# Designing a nanobody against L-ectoine synthase

This site on L-ectoine synthase from Streptosporangiaceae poses a mixed chemical problem. Its strands present backbone groups, small side chains and tyrosines, with both acidic and basic residues nearby. A binder must cover the nonpolar surface while replacing the hydrogen bonds that polar groups make with water.

Target sequence: MIFRDIADILHTERDVHHEYYRSTRLLLAEDGAGVGLTDTTLNPGTKAAYGYPDRTEIAYCLSGAATAVDLETGEEHAVGPGVLWVAPPGSRFTLAVTEPTRLICVFDPPIEGTGDRRTGPVRR

Starting nanobody: QVQLVESGGGSVQAGGSLRLSCAASGSTVDDYEMGWYRQAPGKQRELVAAINFLGIAKYADFVKGRFTISRDNAKNTVYLQMNSLKPEDTAVYYCKAKSIDIGDGPGEYEYWGQGTQVTVSS

Structures and binding outcomes alike are predictions, with no affinity measurements behind them. Numbering is sequential along each chain and follows no antibody scheme. Each design is built on and compared with the reference, the best design so far.

## Design 1

Aspartate goes in place of Tyr109, a CDR3 residue with no stable target contact. The design ranks about level, and the reference stays. Aspartate finds no partner either, which may explain the indifference.

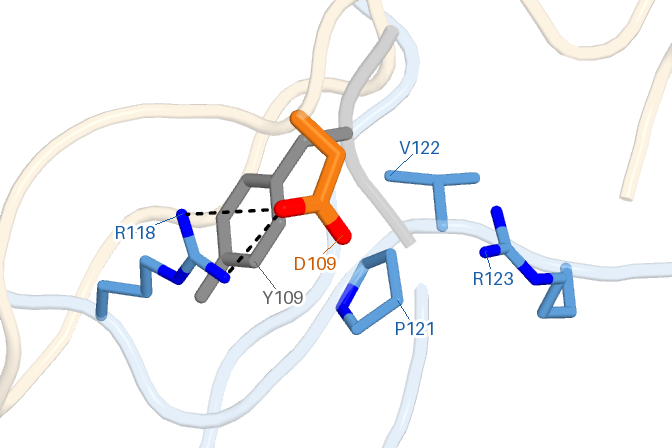
Aspartate (orange) in place of Tyr109 (gray), with target Arg118 and Pro121 to Arg123 (blue). Only one of the repeated predictions is pictured each time, with dashes for its possible hydrogen bonds; a bond that most other predictions lack is treated as absent in the text.

## Design 2

CDR3 takes arginine in place of Lys98, valine in place of Glu108 and aspartate in place of Glu110. Lys98 forms a salt bridge with target Glu19 and a hydrogen bond to Tyr20; neither glutamate has a lasting partner.

The design ranks higher and becomes the reference, carrying all three mutations forward. Arg98 keeps both interactions, Val108 grazes target Tyr20, and Asp110 stays free of the target. Arginine's broad guanidinium group may serve two partners more easily, but no single mutation can take the credit.

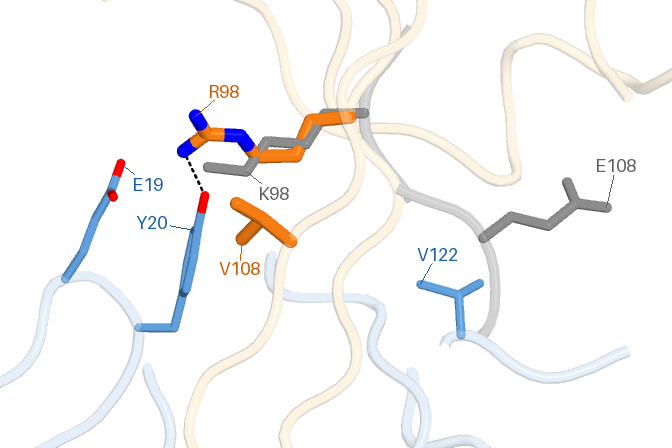
Arginine in place of Lys98 and valine in place of Glu108, with target Glu19, Tyr20 and Val122.

## Design 3

This design has lysine in place of Arg98, glutamate in place of Ser99 and tryptophan in place of Tyr109. Arg98 holds target Glu19 and Tyr20, Ser99 has no regular partner, and Tyr109 now brushes target Val122.

It ranks far lower. Trp109 lies against target Val122 and Arg124, and Glu99 skims Lys47. Lys98 keeps only its Tyr20 bond, while binder Glu33 loses its own. The missing Glu19 salt bridge may contribute, though the mutations cannot be separated.

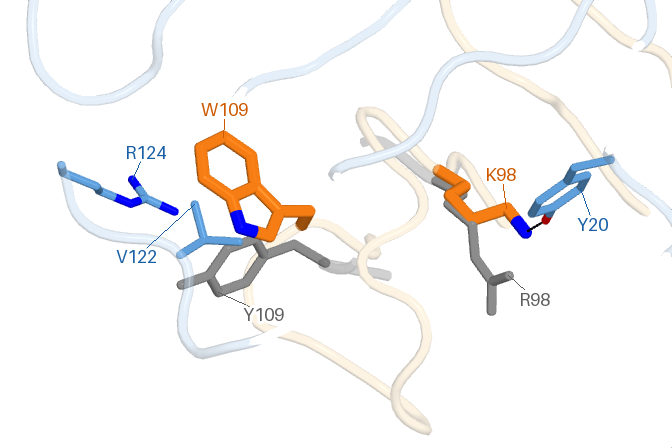
Tryptophan in place of Tyr109 and lysine in place of Arg98, with target Tyr20, Val122 and Arg124 and the old binder overlaid on the new pose.

## Design 4

The mutations are glutamate in place of Asp30 in CDR1, leucine in place of Gly107 and phenylalanine in place of Tyr109. Asp30 forms a salt bridge with target Lys47; the others lightly touch target Thr119 and Val122, respectively.

The ranking hardly moves, and nothing is kept. The new residues only graze target Lys47, Arg118 and Arg124, respectively, suggesting that these positions are peripheral.

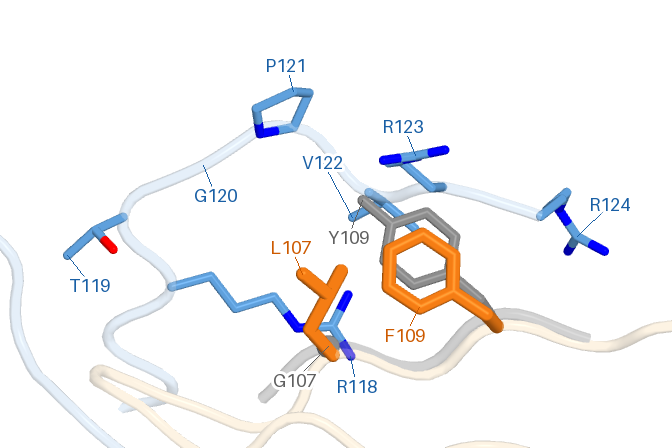
Leucine in place of Gly107 and phenylalanine in place of Tyr109, with target Arg118 to Arg124.

## Design 5

Asparagine stands in place of Arg98, the partner of target Glu19 and Tyr20. The result ranks far lower. Asn98 scarcely reaches Tyr20, and binder Asp30 also loses its salt bridge. A short, neutral amide probably offers neither the reach nor the charge to engage Glu19.

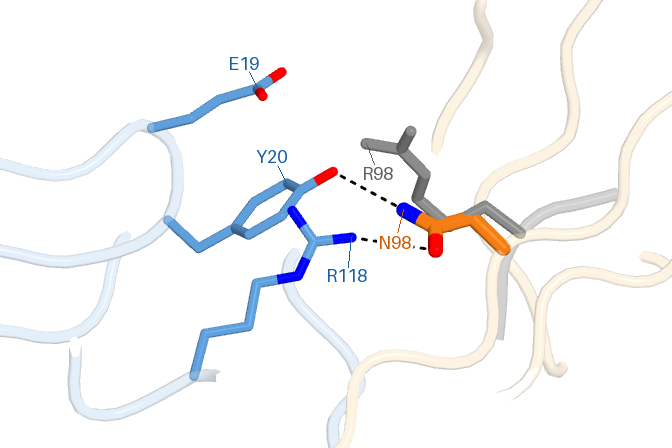
Asparagine in place of Arg98, with target Glu19, Tyr20 and Arg118.

## Design 6

Here leucine is in place of Asp30, leucine in place of Gly105 and threonine in place of Gly107. Asp30 pairs with target Lys47, Gly105 shares a backbone hydrogen bond with target Arg117, and Gly107 brushes Thr119.

This combination ranks far lower. Leu30 and Thr107 lack stable contacts, and Leu105 merely skims target Arg118 and Thr119. The lost backbone bond may depend on glycine's flexibility, although that mutation is not isolated.

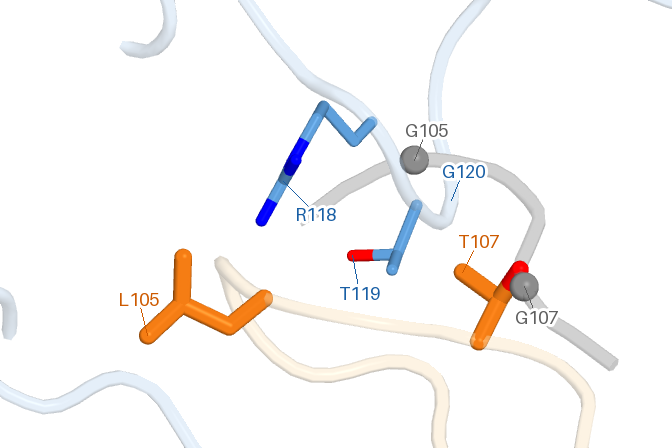
Leucine in place of Gly105 and threonine in place of Gly107, with target Arg118 to Gly120 and the old binder overlaid on the new pose.

## Design 7

The binder takes valine in place of Phe53, threonine in place of Ile102 and glutamate in place of Gly103. Phe53, in CDR2, covers target Gly45 to Lys47 and Ala96 to Thr98. Ile102 rests on target Tyr21, Ala48 and Tyr50 and pairs with the Ala49 backbone, while Gly103's backbone bonds to target Tyr52.

The design ranks far lower, with no reliable placement on the target. Shrinking two hydrophobic contacts while charging a glycine position is a plausible cause.

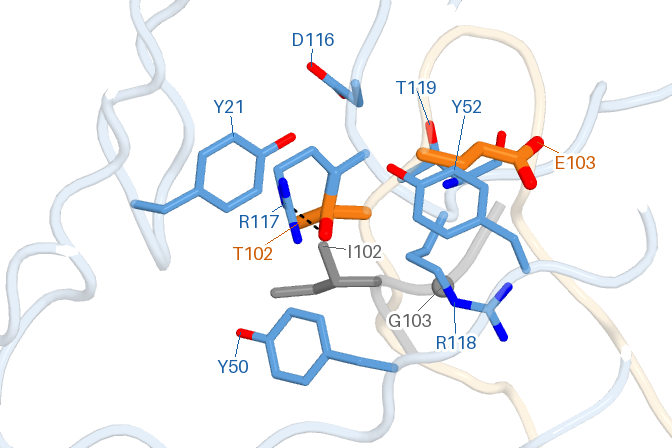
Threonine in place of Ile102 and glutamate in place of Gly103, with target Tyr21, Tyr50 and Tyr52.

## Design 8

Arginine goes in place of Gly107, which grazes target Thr119. Ranking higher, this design becomes the reference. Arg107 only brushes target Arg118, a like charge, and binder Ile102 loses its contact with Ala48. These contacts do not explain the gain.

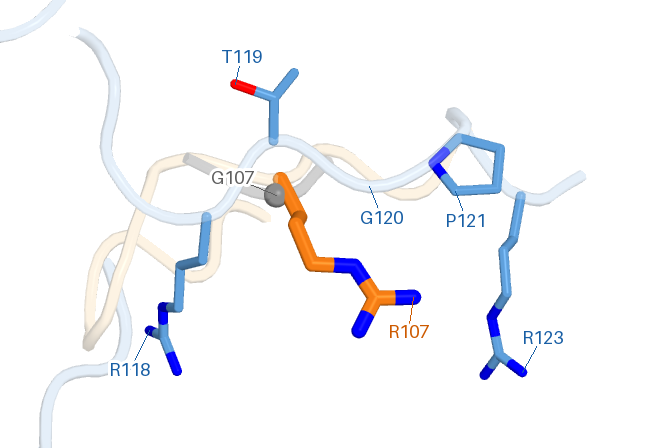
Arginine in place of Gly107, with target Arg118 to Pro121 and Arg123.

## Design 9

Aspartate sits in place of Arg98, which bonds to target Glu19 and Tyr20. The design ranks far lower, and its position on the target is uncertain. A carboxylate here probably turns attraction to Glu19 into repulsion.

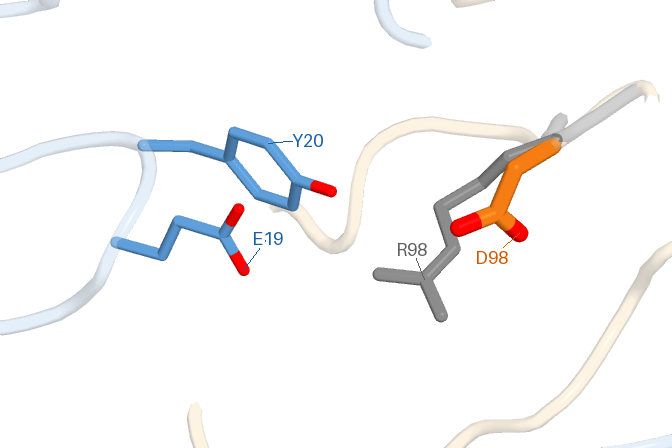
Aspartate in place of Arg98, overlaid on the reference pose with target Glu19 and Tyr20.

## Design 10

The mutation is arginine in place of Gly103, whose backbone now pairs with that of target Ala49. It ranks lower. Arg103 lies against target Gly51, Pro53 and Arg92 but lacks the backbone bond, and binder Pro106 gains contact with Thr119. The lost bond and repulsion from Arg92 likely outweigh the added packing.

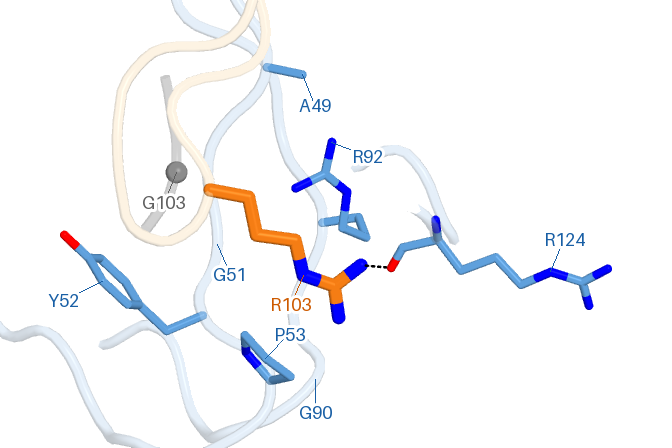
Arginine in place of Gly103, with target Ala49, Gly51, Pro53 and Arg92.

## Design 11

Tyrosine goes in place of Asp110, which has no lasting target contact. The design ranks far lower, although Tyr110 has none either.

Elsewhere, binder Arg98 and Val108 settle against target Tyr20, and Ile102 against Ala48. Binder Asp30, Leu54 and Gly103 lose their links to target Lys47, Pro44 and Ala49, respectively. An indirect shift of CDR3 is possible, but the cause is unclear.

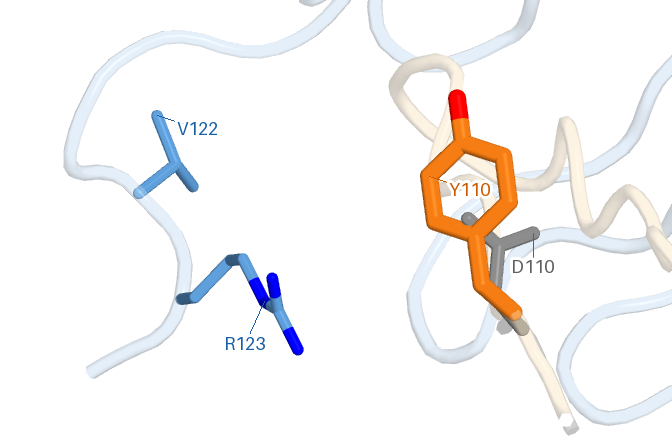
Tyrosine in place of Asp110, with target Val122 and Arg123.

## Design 12

This design combines leucine in place of Phe53, tyrosine in place of Asp101 and tyrosine in place of Gly103. On the target, the old residues respectively cover the patch around Gly45 and Val97, form a salt bridge with Arg92, and bond to the Ala49 backbone.

It ranks far lower and yields no dependable complex. Disturbing packing, charge pairing and backbone pairing together may be too much, though each share is unknown.

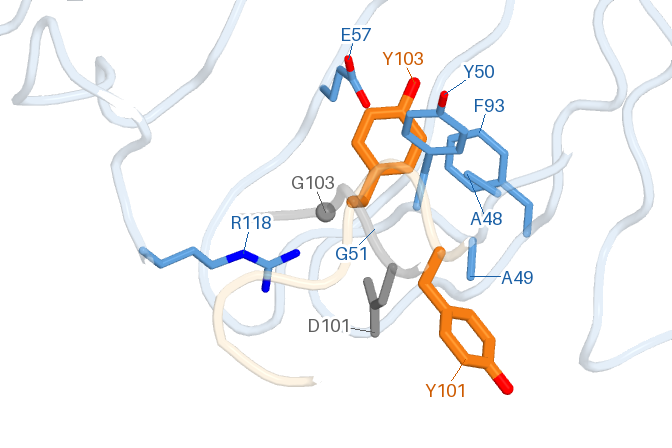
Tyrosines in place of Asp101 and Gly103, overlaid on the reference pose with target Ala48 to Gly51.

## Design 13

Glutamate stands in place of Asp104, which rests on target Tyr52 and Pro53, sits near the like-charged Asp54 and has a backbone hydrogen bond with Arg118. The ranking is essentially unchanged, so aspartate stays.

Glu104 makes only a backbone bond with target Arg118. Binder Ile102 regains Ala48, while Gly103 loses its Ala49 bond. Relief from repulsion may offset the losses.

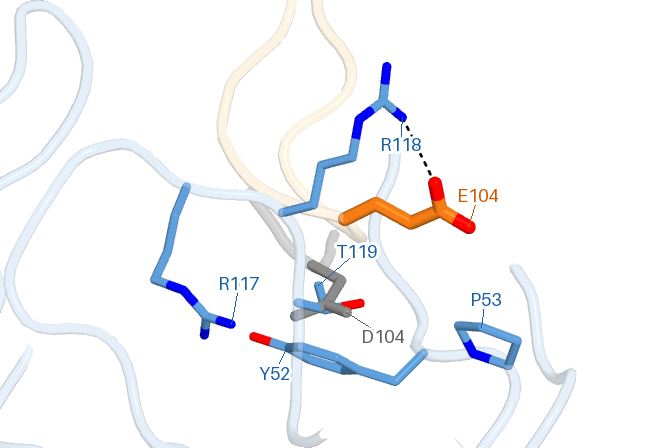
Glutamate in place of Asp104, with target Tyr52, Pro53 and Arg118.

## Design 14

CDR2 takes phenylalanine in place of Leu54, which nestles against target Pro44, Gly45 and Thr98. The design ranks far lower, and no trustworthy arrangement emerges. The rigid ring may be too bulky for the space that leucine fills.

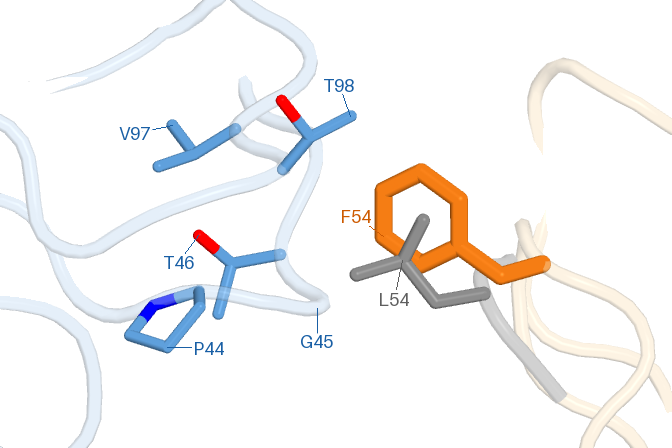
Phenylalanine in place of Leu54, with target Pro44, Gly45 and Thr98.

## Design 15

Asparagine goes in place of Asp30, the salt-bridge partner of target Lys47. The design ranks alongside the reference and is not adopted. Asn30 only grazes Lys47, so this bridge seems dispensable, perhaps because binder Asp31 pairs with the same lysine.

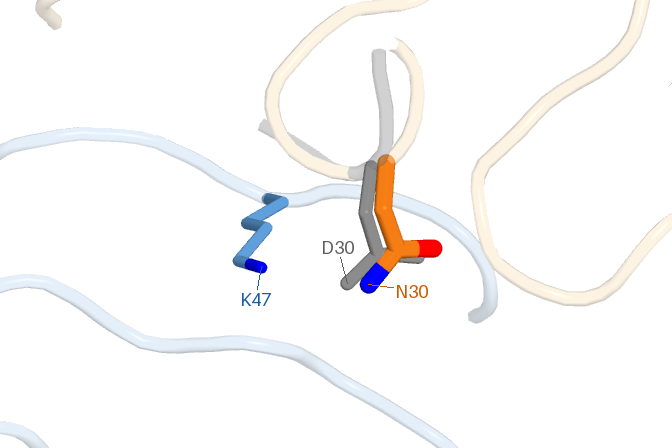
Asparagine in place of Asp30, with target Lys47.

## Design 16

The sole mutation is leucine in place of Phe53, whose ring spans target Gly45 to Lys47 and Ala96 to Thr98. This ranks far lower.

Leu53 keeps the first stretch and adds a backbone bond to Gly45, but loses the second. Binder Ile102 regains Ala48, while Asp30 and Arg98 lose their polar contacts. The ring probably seats the wider interface by bridging both stretches.

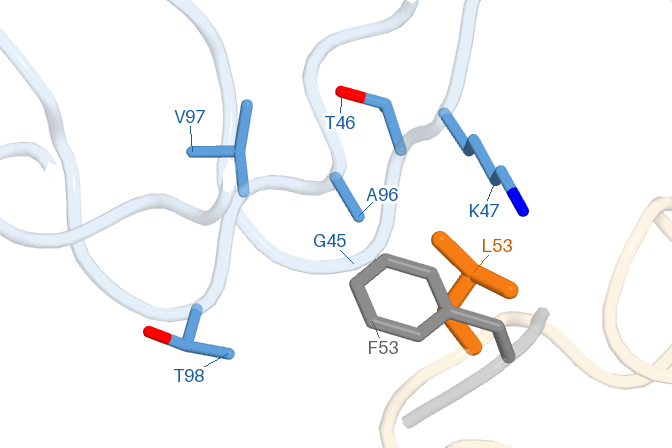
Leucine in place of Phe53, with target Gly45 to Lys47 and Ala96 to Thr98.

## Design 17

Methionine sits in place of Ile100, which contacts target Tyr20 and Ala48 and pairs with the Ala49 backbone. The design ranks lower.

Met100 keeps those contacts and binder Ile102 regains Ala48, but Arg98 loses its salt bridge and Gly103 its backbone bond. Branched isoleucine may hold the loop in a strand-like shape better than flexible methionine does.

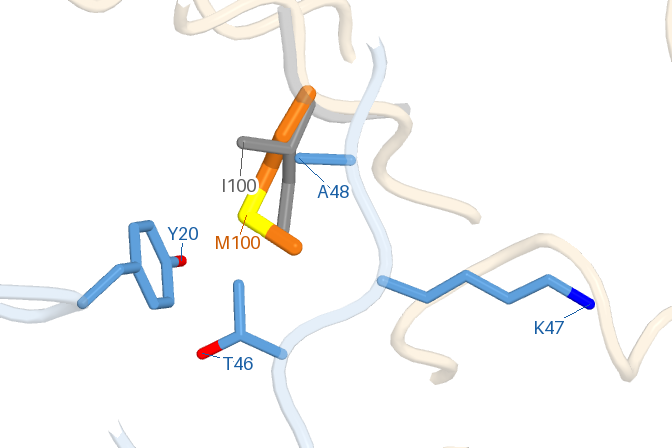
Methionine in place of Ile100, with target Tyr20 and Thr46 to Ala48.

## What this target wants

Design 8 is the best overall and ranks far higher than the start, with a confidently predicted interface. It has arginine in place of both Lys98 and Gly107, valine in place of Glu108 and aspartate in place of Glu110.

Final sequence: QVQLVESGGGSVQAGGSLRLSCAASGSTVDDYEMGWYRQAPGKQRELVAAINFLGIAKYADFVKGRFTISRDNAKNTVYLQMNSLKPEDTAVYYCKARSIDIGDGPRVYDYWGQGTQVTVSS

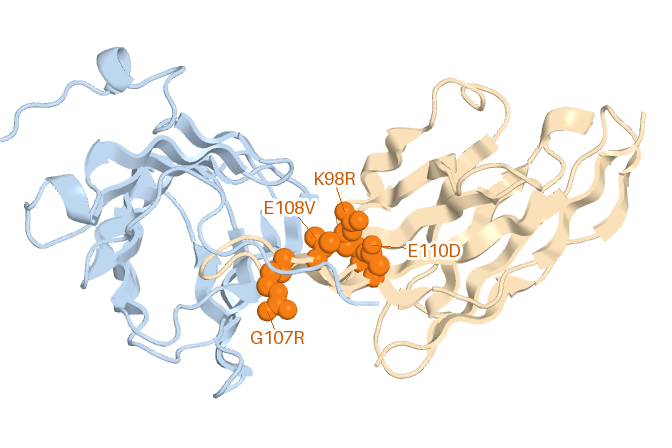
The final complex, with the target pale blue, the binder pale orange and the mutated side chains as orange spheres.

In CDR2, the predictions favor an aromatic ring at binder position 53 and leucine at 54, covering the target around Gly45 and Thr98. In CDR3, they favor a long cation at 98 for target Glu19 and Tyr20, with isoleucine at 100 and glycine at 103 along the Ala49 backbone. Binder Asp31, Lys58, Asp101 and Ile102 supply further salt bridges and packing, though none is tested alone. Arg107 is favored for reasons the contacts leave open.

Binder positions 30 and 104 tolerate conservative changes, and 109 accepts aspartate. The predictions argue against short neutral or acidic residues at 98, a smaller side chain at 53, a bulky cation at 103, and aromatic rings at 54 or 110.